User: How can an antibody grip a site where acidic side chains lie among aromatic and aliphatic ones? The target is a DUF6894 domain-containing protein from Mesorhizobium, and the binder is an Fv.

Target: MPRFYFDWDESNELAIVDDIGLELPDLAAAKAEAAQALAEWSKNVVPRADRQELAITVRDGHGDPCLKTHLIFEAIVLQFPN

Starting design: VH: QVQLQESGPGLVAPSQSLSITCTVSGFSVSKHIVNWVRQPPGKGLEWLGMIWGKGTTNYNSALKSRLSISKDNSKSQVFLKMNSLHTDDTARYYCARSRHLYLAYWGQGTTVTVSS VL: DIVLTQSPASLSASVGETVTITCRASGNIETSLAWYQQKQGKSPQLLVYYAKRLVDGVPSRFSGSGSGTQYSLKINSLQPDDFGSYYCQHTYVTPFTFGGGTKLEIK

Predicted starting complex, target first:
């Protein structure tokens, strides 16, 4: 079974490296795993800028990126209050 | 290989401060989350807080006013400081490295006794 | 804060029996739940994460299940090495609280 690694990255902040990995049957399984990890992470991060990206980058057994999942927070001022 | 080892004072008087050092090897504290957990004698586990690779912290809300977690990346050390100790703070204190958010690697823990 | 309630608090069983330990969360934790084993005098060890994913090297006689607020750890065909304390922990939102524990003793 192939082994995949799930790195955490913020657009302007910390990357967390996965040095353990997980044996999964295919890329579809890796995508589901990354989605769950991203959802858990996002609940514990408070955006501090008008735009912030949270990402899980999946690496294959050779260490090469093969999938990226992300969530984007974006605050857009439509009109300043009077 | 990944290893964590706690070092603390053993015995501390009430109202004083506790300082515990977690020394790690086999990984960079700049790229991983380290947690603190305690266990009073004969009792369950209590999560105290965590420090992210960049230094952002989250604390147990019940203890937040008394806790501080910090680290020194170059020394591979994570620090726990707790102020205003009470005898109820007597416990074995563990540091643990997360895999994602789950505590995958644990130190052996160090016992701290708060007593007159 | 989310409170985890484990039951039973203690359990006696014989080698070869099957036991189930439960963990109830005070709010939906969306399978963000782990199980740890702690043998007498030792550090805890992670057994299960994401409610049902076994850590590499954990025997297949362990299984986790559940969703929402109700979670279980099942141990089939108990072995002598399985006796000790078991804790659930959620990682849904900080603080990442533990359940009160279940002590599994030999009958």

Reply: It has to cover the nonpolar surface without stranding charges away from water or a partner. All structures and outcomes here are computed, with no measurement behind them. H: and L: mark heavy- and light-chain residues, numbered sequentially along each chain; target residues have no prefix. Each trial is compared with the template, the best design so far.

User: True or false: L:Y50R binds about as well as the starting design?

Reply: False; it is predicted to bind better. In CDR-L2, tyrosine lies against E33, Q36 and E40 on the target's helix. Arginine keeps the Q36 contact and forms salt bridges with both glutamates, so charge pairing probably explains the gain. This becomes the template.

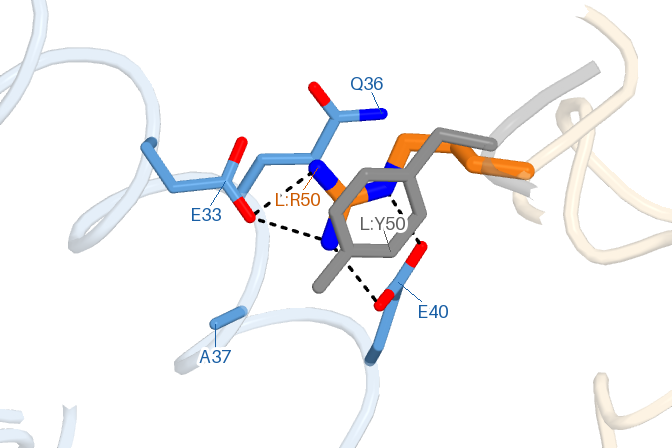
L:Y50R beside E33, Q36 and E40, with the old side chain gray, the new one orange and target residues blue. Here and below, any dashes link polar atoms that lie close in one sampled model; the text goes by what most predictions agree on, which may be fewer bonds.

User: Is H:L101S a gain, a loss or neutral?

Reply: A predicted loss. This CDR-H3 leucine only grazes E40, W41 and N44, but serine makes no lasting contact at all. Nonpolar bulk seems useful here even when loosely seated.

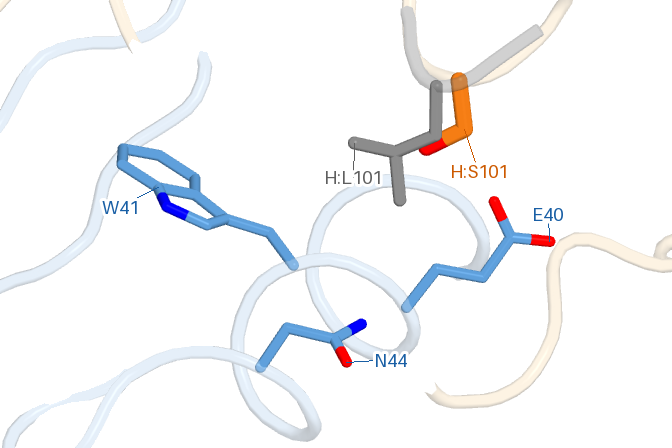
H:L101S near E40, W41 and N44.

User: Should H:R99Y + L:R50P + L:T94H be avoided?

Reply: Not necessarily; modelled binding is about the same, and the template stays. The CDR-H3 tyrosine trades arginine's hydrogen bond to the G21 backbone for one to D18 and reaches L22, while the CDR-L3 histidine adds packing against N44. Proline forfeits the E33 and E40 salt bridges, so gains and losses may cancel.

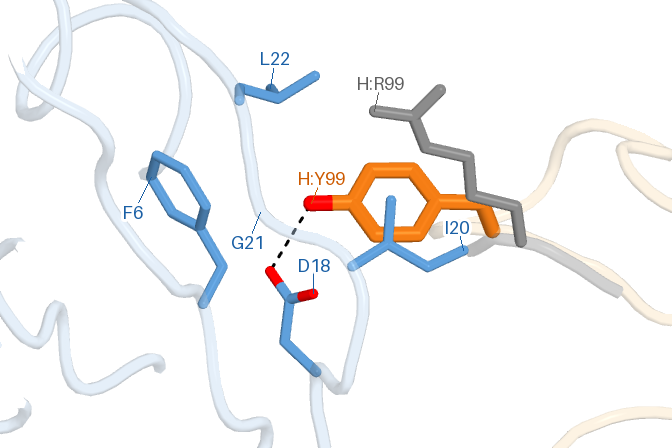
H:R99Y near D18, I20, G21 and L22.

User: Does H:I33Y weaken the hold on the target?

Reply: Yes, the predicted hold is far weaker. The CDR-H1 isoleucine brushes I16 and W41, whereas tyrosine presses against W8 and I16 and hydrogen-bonds to W41. However, H:W52 and H:H100 lose W41, and H:K54 loses its E10 salt bridge. The larger ring may displace its neighbours.

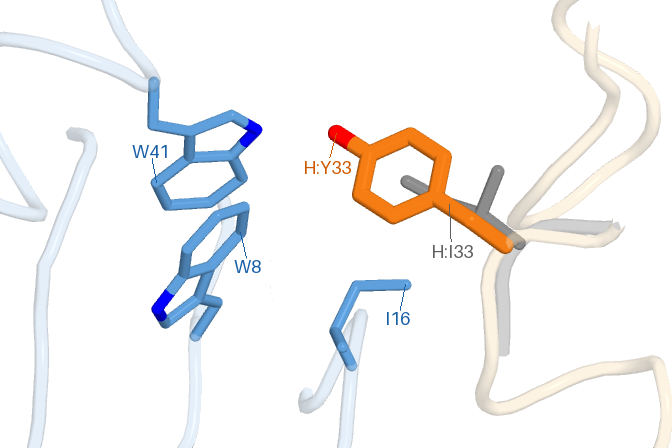
H:I33Y near W8, I16 and W41.

User: H:K54Y + H:H100N binds about as well as the template: true or false?

Reply: False; computed binding is much worse. In CDR-H2, tyrosine replaces lysine's salt bridges to E10 and E13 with packing and a hydrogen bond to E10. In CDR-H3, asparagine touches W8 instead of histidine's partners, F6 and W41. Losing the charge, the ring or both could be responsible.

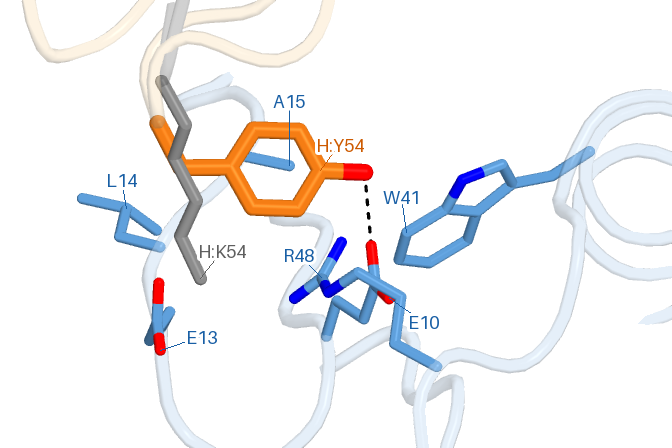
H:K54Y near E10, E13 and A15.

User: How would you label H:R99V: gain, loss or neutral?

Reply: A loss in the prediction. Arginine rests on I20 and hydrogen-bonds to the G21 backbone, while valine hardly reaches I20. Its short, nonpolar side chain probably cannot satisfy this target loop.

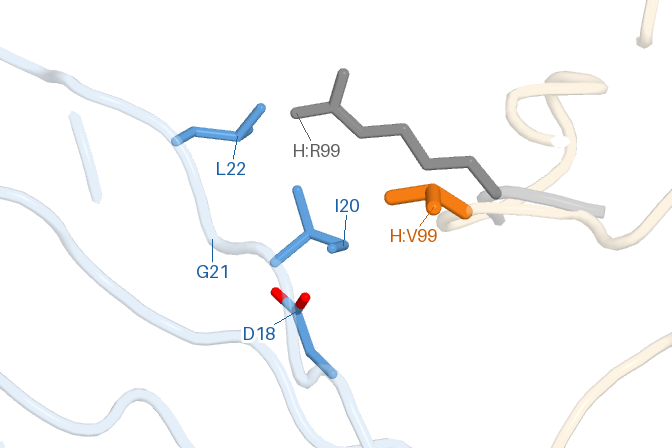
H:R99V beside I20 and G21.

User: Is H:R99L + L:Y49E one to avoid?

Reply: Yes, expected binding drops. Leucine lies against D18 and I20 but cannot replace the hydrogen bond to G21. Framework position L:49 only skims L22 with either side chain. The result resembles the valine trial, though adding a negative charge near an acidic target may also cost something.

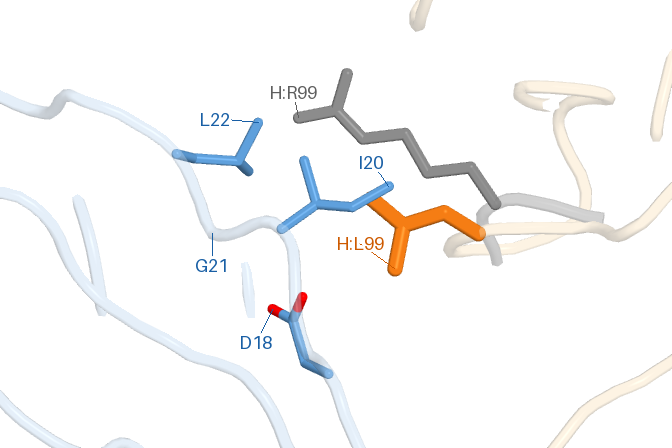
H:R99L beside D18, I20 and G21.

User: Does H:R97L + L:S32T + L:R50Y loosen the grip?

Reply: Yes, the modelled grip is far weaker. The edits remove the arginines that pair with D19, from CDR-H3, and with E33 and E40, from CDR-L2. They also enlarge a CDR-L1 serine at the edge of E40. Lost charge pairing is a plausible cause, but the variant cannot be placed reliably, so its contacts are unknown.

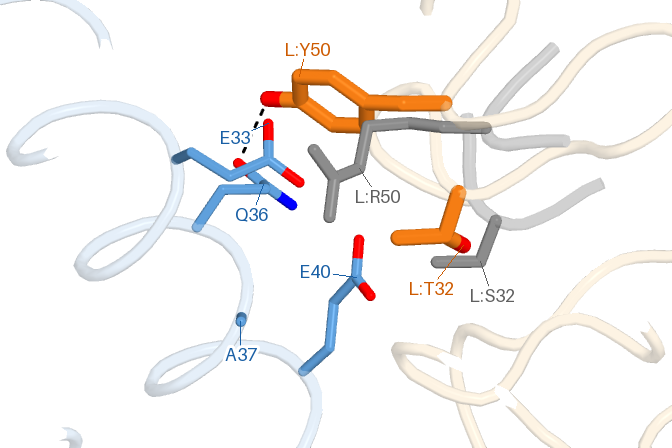
L:R50Y + L:S32T near E33, Q36 and E40.

User: True or false: H:W52Q + L:S32Y + L:D56Y roughly matches the template?

Reply: False; predicted binding falls sharply. In the template, H:W52 in CDR-H2 covers W41 and V45, L:S32 grazes E40, and L:D56 in CDR-L2 pairs with R3. The variant has no dependable bound structure, so the effects of lost packing, added bulk and lost charge cannot be separated.

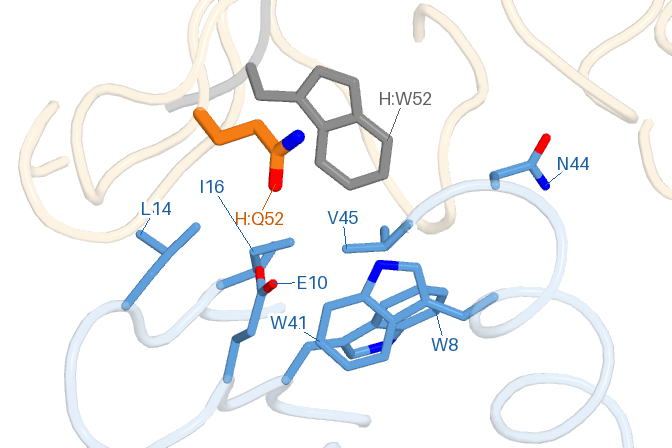
H:W52Q near W8, W41 and V45.

User: Gain, loss or neutral for H:H100F + H:Y102W?

Reply: Neutral as modelled, so neither is kept. Phenylalanine contacts F6, W8 and A37, where histidine meets F6 and W41. Further along CDR-H3, tryptophan gives up tyrosine's hydrogen bond to E40 and finds no stable partner. Better nonpolar packing may offset that loss.

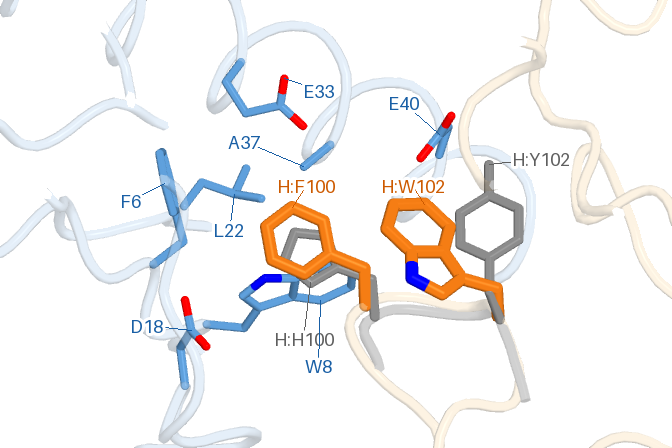
H:H100F + H:Y102W near F6, W8, A37 and E40.

User: Should I steer clear of H:W52L + H:G53I?

Reply: Yes, computed binding drops steeply. These CDR-H2 edits remove the ring covering W41 and V45 and put a branched side chain where glycine sits beside I16. Lost packing or a distorted loop could explain it, but the new arrangement is too uncertain to tell.

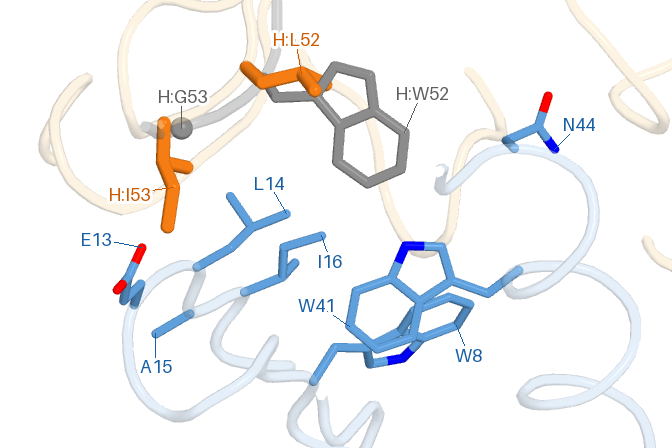
H:W52L + H:G53I near W8, I16 and W41.

User: Does H:L101E + L:Y92G reduce the hold?

Reply: Yes, the predicted hold is greatly reduced. Glutamate reaches W8 but brings a negative charge close to E40, which leucine merely brushes. In CDR-L3, glycine keeps the backbone hydrogen bond to N44 but loses tyrosine's packing against K43. Repulsion and lost packing may both contribute.

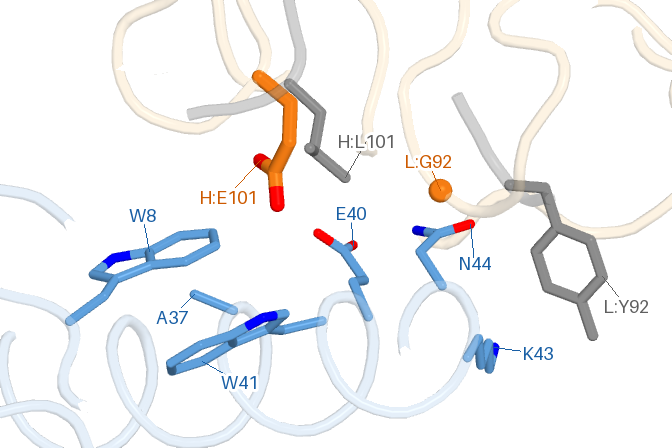
L:Y92G + H:L101E near W8, E40, K43 and N44.

User: H:W52Y + L:T94H and the template bind about equally: true or false?

Reply: False; the variant is expected to bind worse. Tyrosine loses tryptophan's contacts with W41 and V45, while histidine keeps the backbone bond to N44 and adds packing there. That points toward the missing tryptophan, although no trial changes it alone.

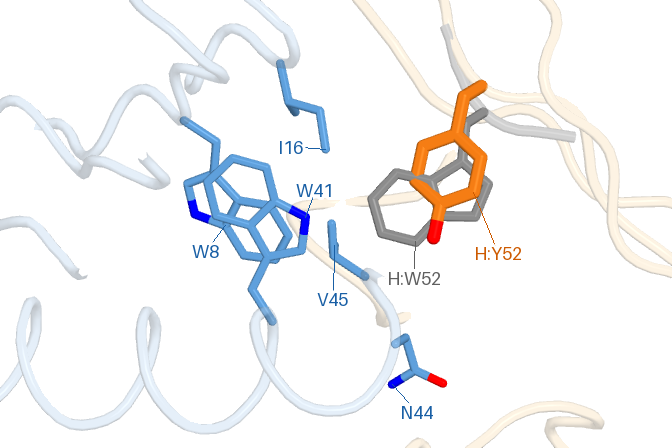
H:W52Y near W8, W41 and V45.

User: Which label fits H:R99H + L:T94V: gain, loss or neutral?

Reply: A predicted gain, and both edits enter the template. Histidine swaps arginine's bond to G21 for one to D18 and nestles against I20, G21 and L22. Valine preserves the bond to N44, which uses the binder's backbone. A compact polar ring appears to suit the target loop, though the two edits are not tested apart.

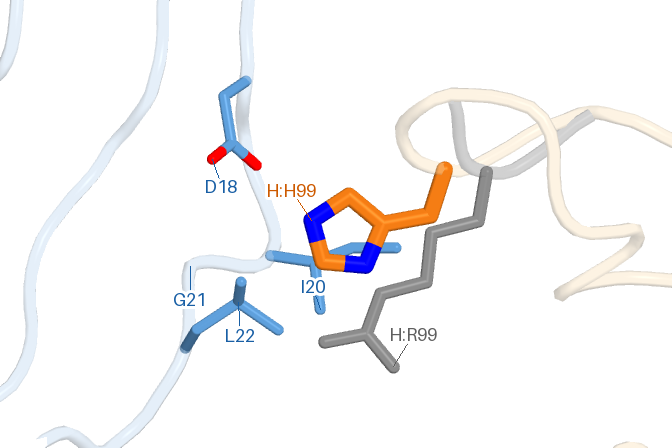
H:R99H beside D18, I20, G21 and L22.

User: Should H:K54R + H:T56S + H:H99N be avoided?

Reply: Yes, modelled binding declines. In CDR-H2, arginine keeps the E10 salt bridge and adds one to E13, while H:56 stays at the fringe of R48. Asparagine retains I20 but loses histidine's contacts with D18, G21 and L22, which seems the likeliest cost.

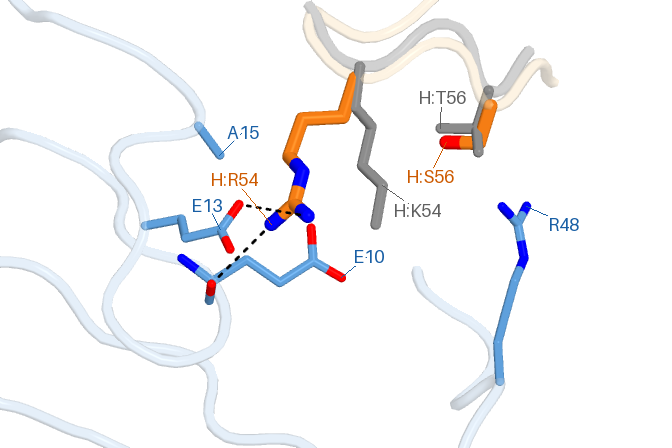
H:K54R + H:T56S near E10, E13 and R48.

User: Does H:H100F + H:L101F + L:K52S weaken the hold?

Reply: No, the predicted hold is firmer, and all three are kept. H:F100 retains F6 and W8 and exchanges E33 for the nonpolar L22 and A37. H:F101 adds W41 to leucine's contacts with W8 and E40. In CDR-L2, L:52 has no persistent contact before or after. Fuller aromatic packing is a reasonable explanation, but no single edit can take the credit.

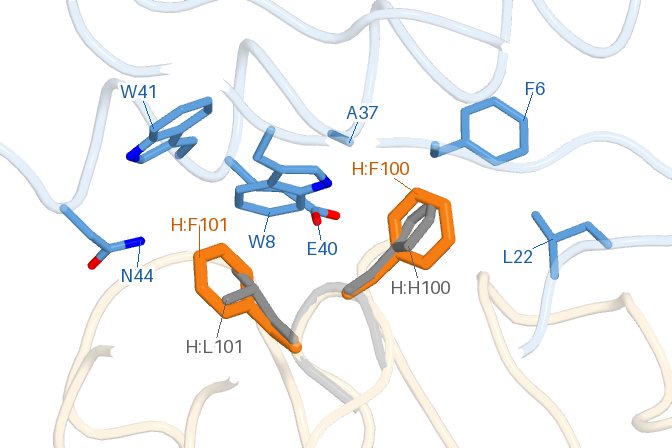
H:H100F + H:L101F near F6, W8, L22, A37 and W41.

User: Which design comes out best overall?

Reply: The one carrying H:R99H + H:H100F + H:L101F + L:Y50R + L:K52S + L:T94V. It is predicted to bind far better than the start, with a confidently modelled interface.

Final design: VH: QVQLQESGPGLVAPSQSLSITCTVSGFSVSKHIVNWVRQPPGKGLEWLGMIWGKGTTNYNSALKSRLSISKDNSKSQVFLKMNSLHTDDTARYYCARSHFFYLAYWGQGTTVTVSS VL: DIVLTQSPASLSASVGETVTITCRASGNIETSLAWYQQKQGKSPQLLVYRASRLVDGVPSRFSGSGSGTQYSLKINSLQPDDFGSYYCQHTYVVPFTFGGGTKLEIK

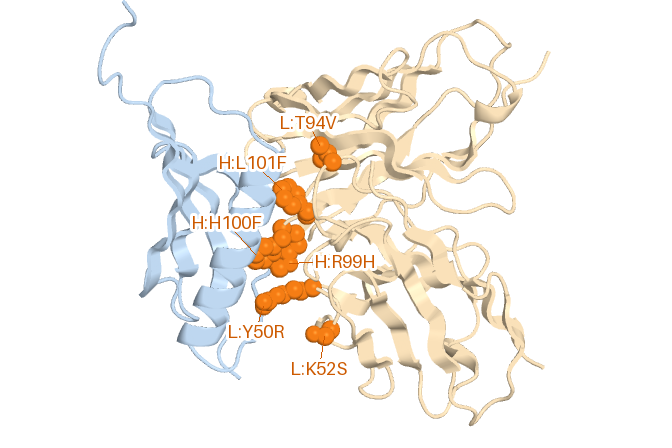
The final complex, with the target pale blue, the binder pale orange and side chains that differ from the start as orange spheres.

User: So what does this target want from a binder?

Reply: The predictions favor an aromatic centre bordered by partners for the target's acids. H:W52, H:F100 and H:F101 together cover F6, W8 and W41. At H:99, a polar ring that bonds to D18 while lying against I20 and L22 looks best. Around them, H:K54 pairs with E10, H:R97 with D19, and L:R50 and L:R53 with E33, while L:Y92 rests on K43. Of the retained edits, only L:Y50R shows its benefit alone.

The predictions disfavor tyrosine at H:33, valine at H:99 and serine at H:101. With less certainty, because those edits come in groups, they also argue against replacing H:W52, removing the positive charges that face the acids, or placing a carboxylate beside E40.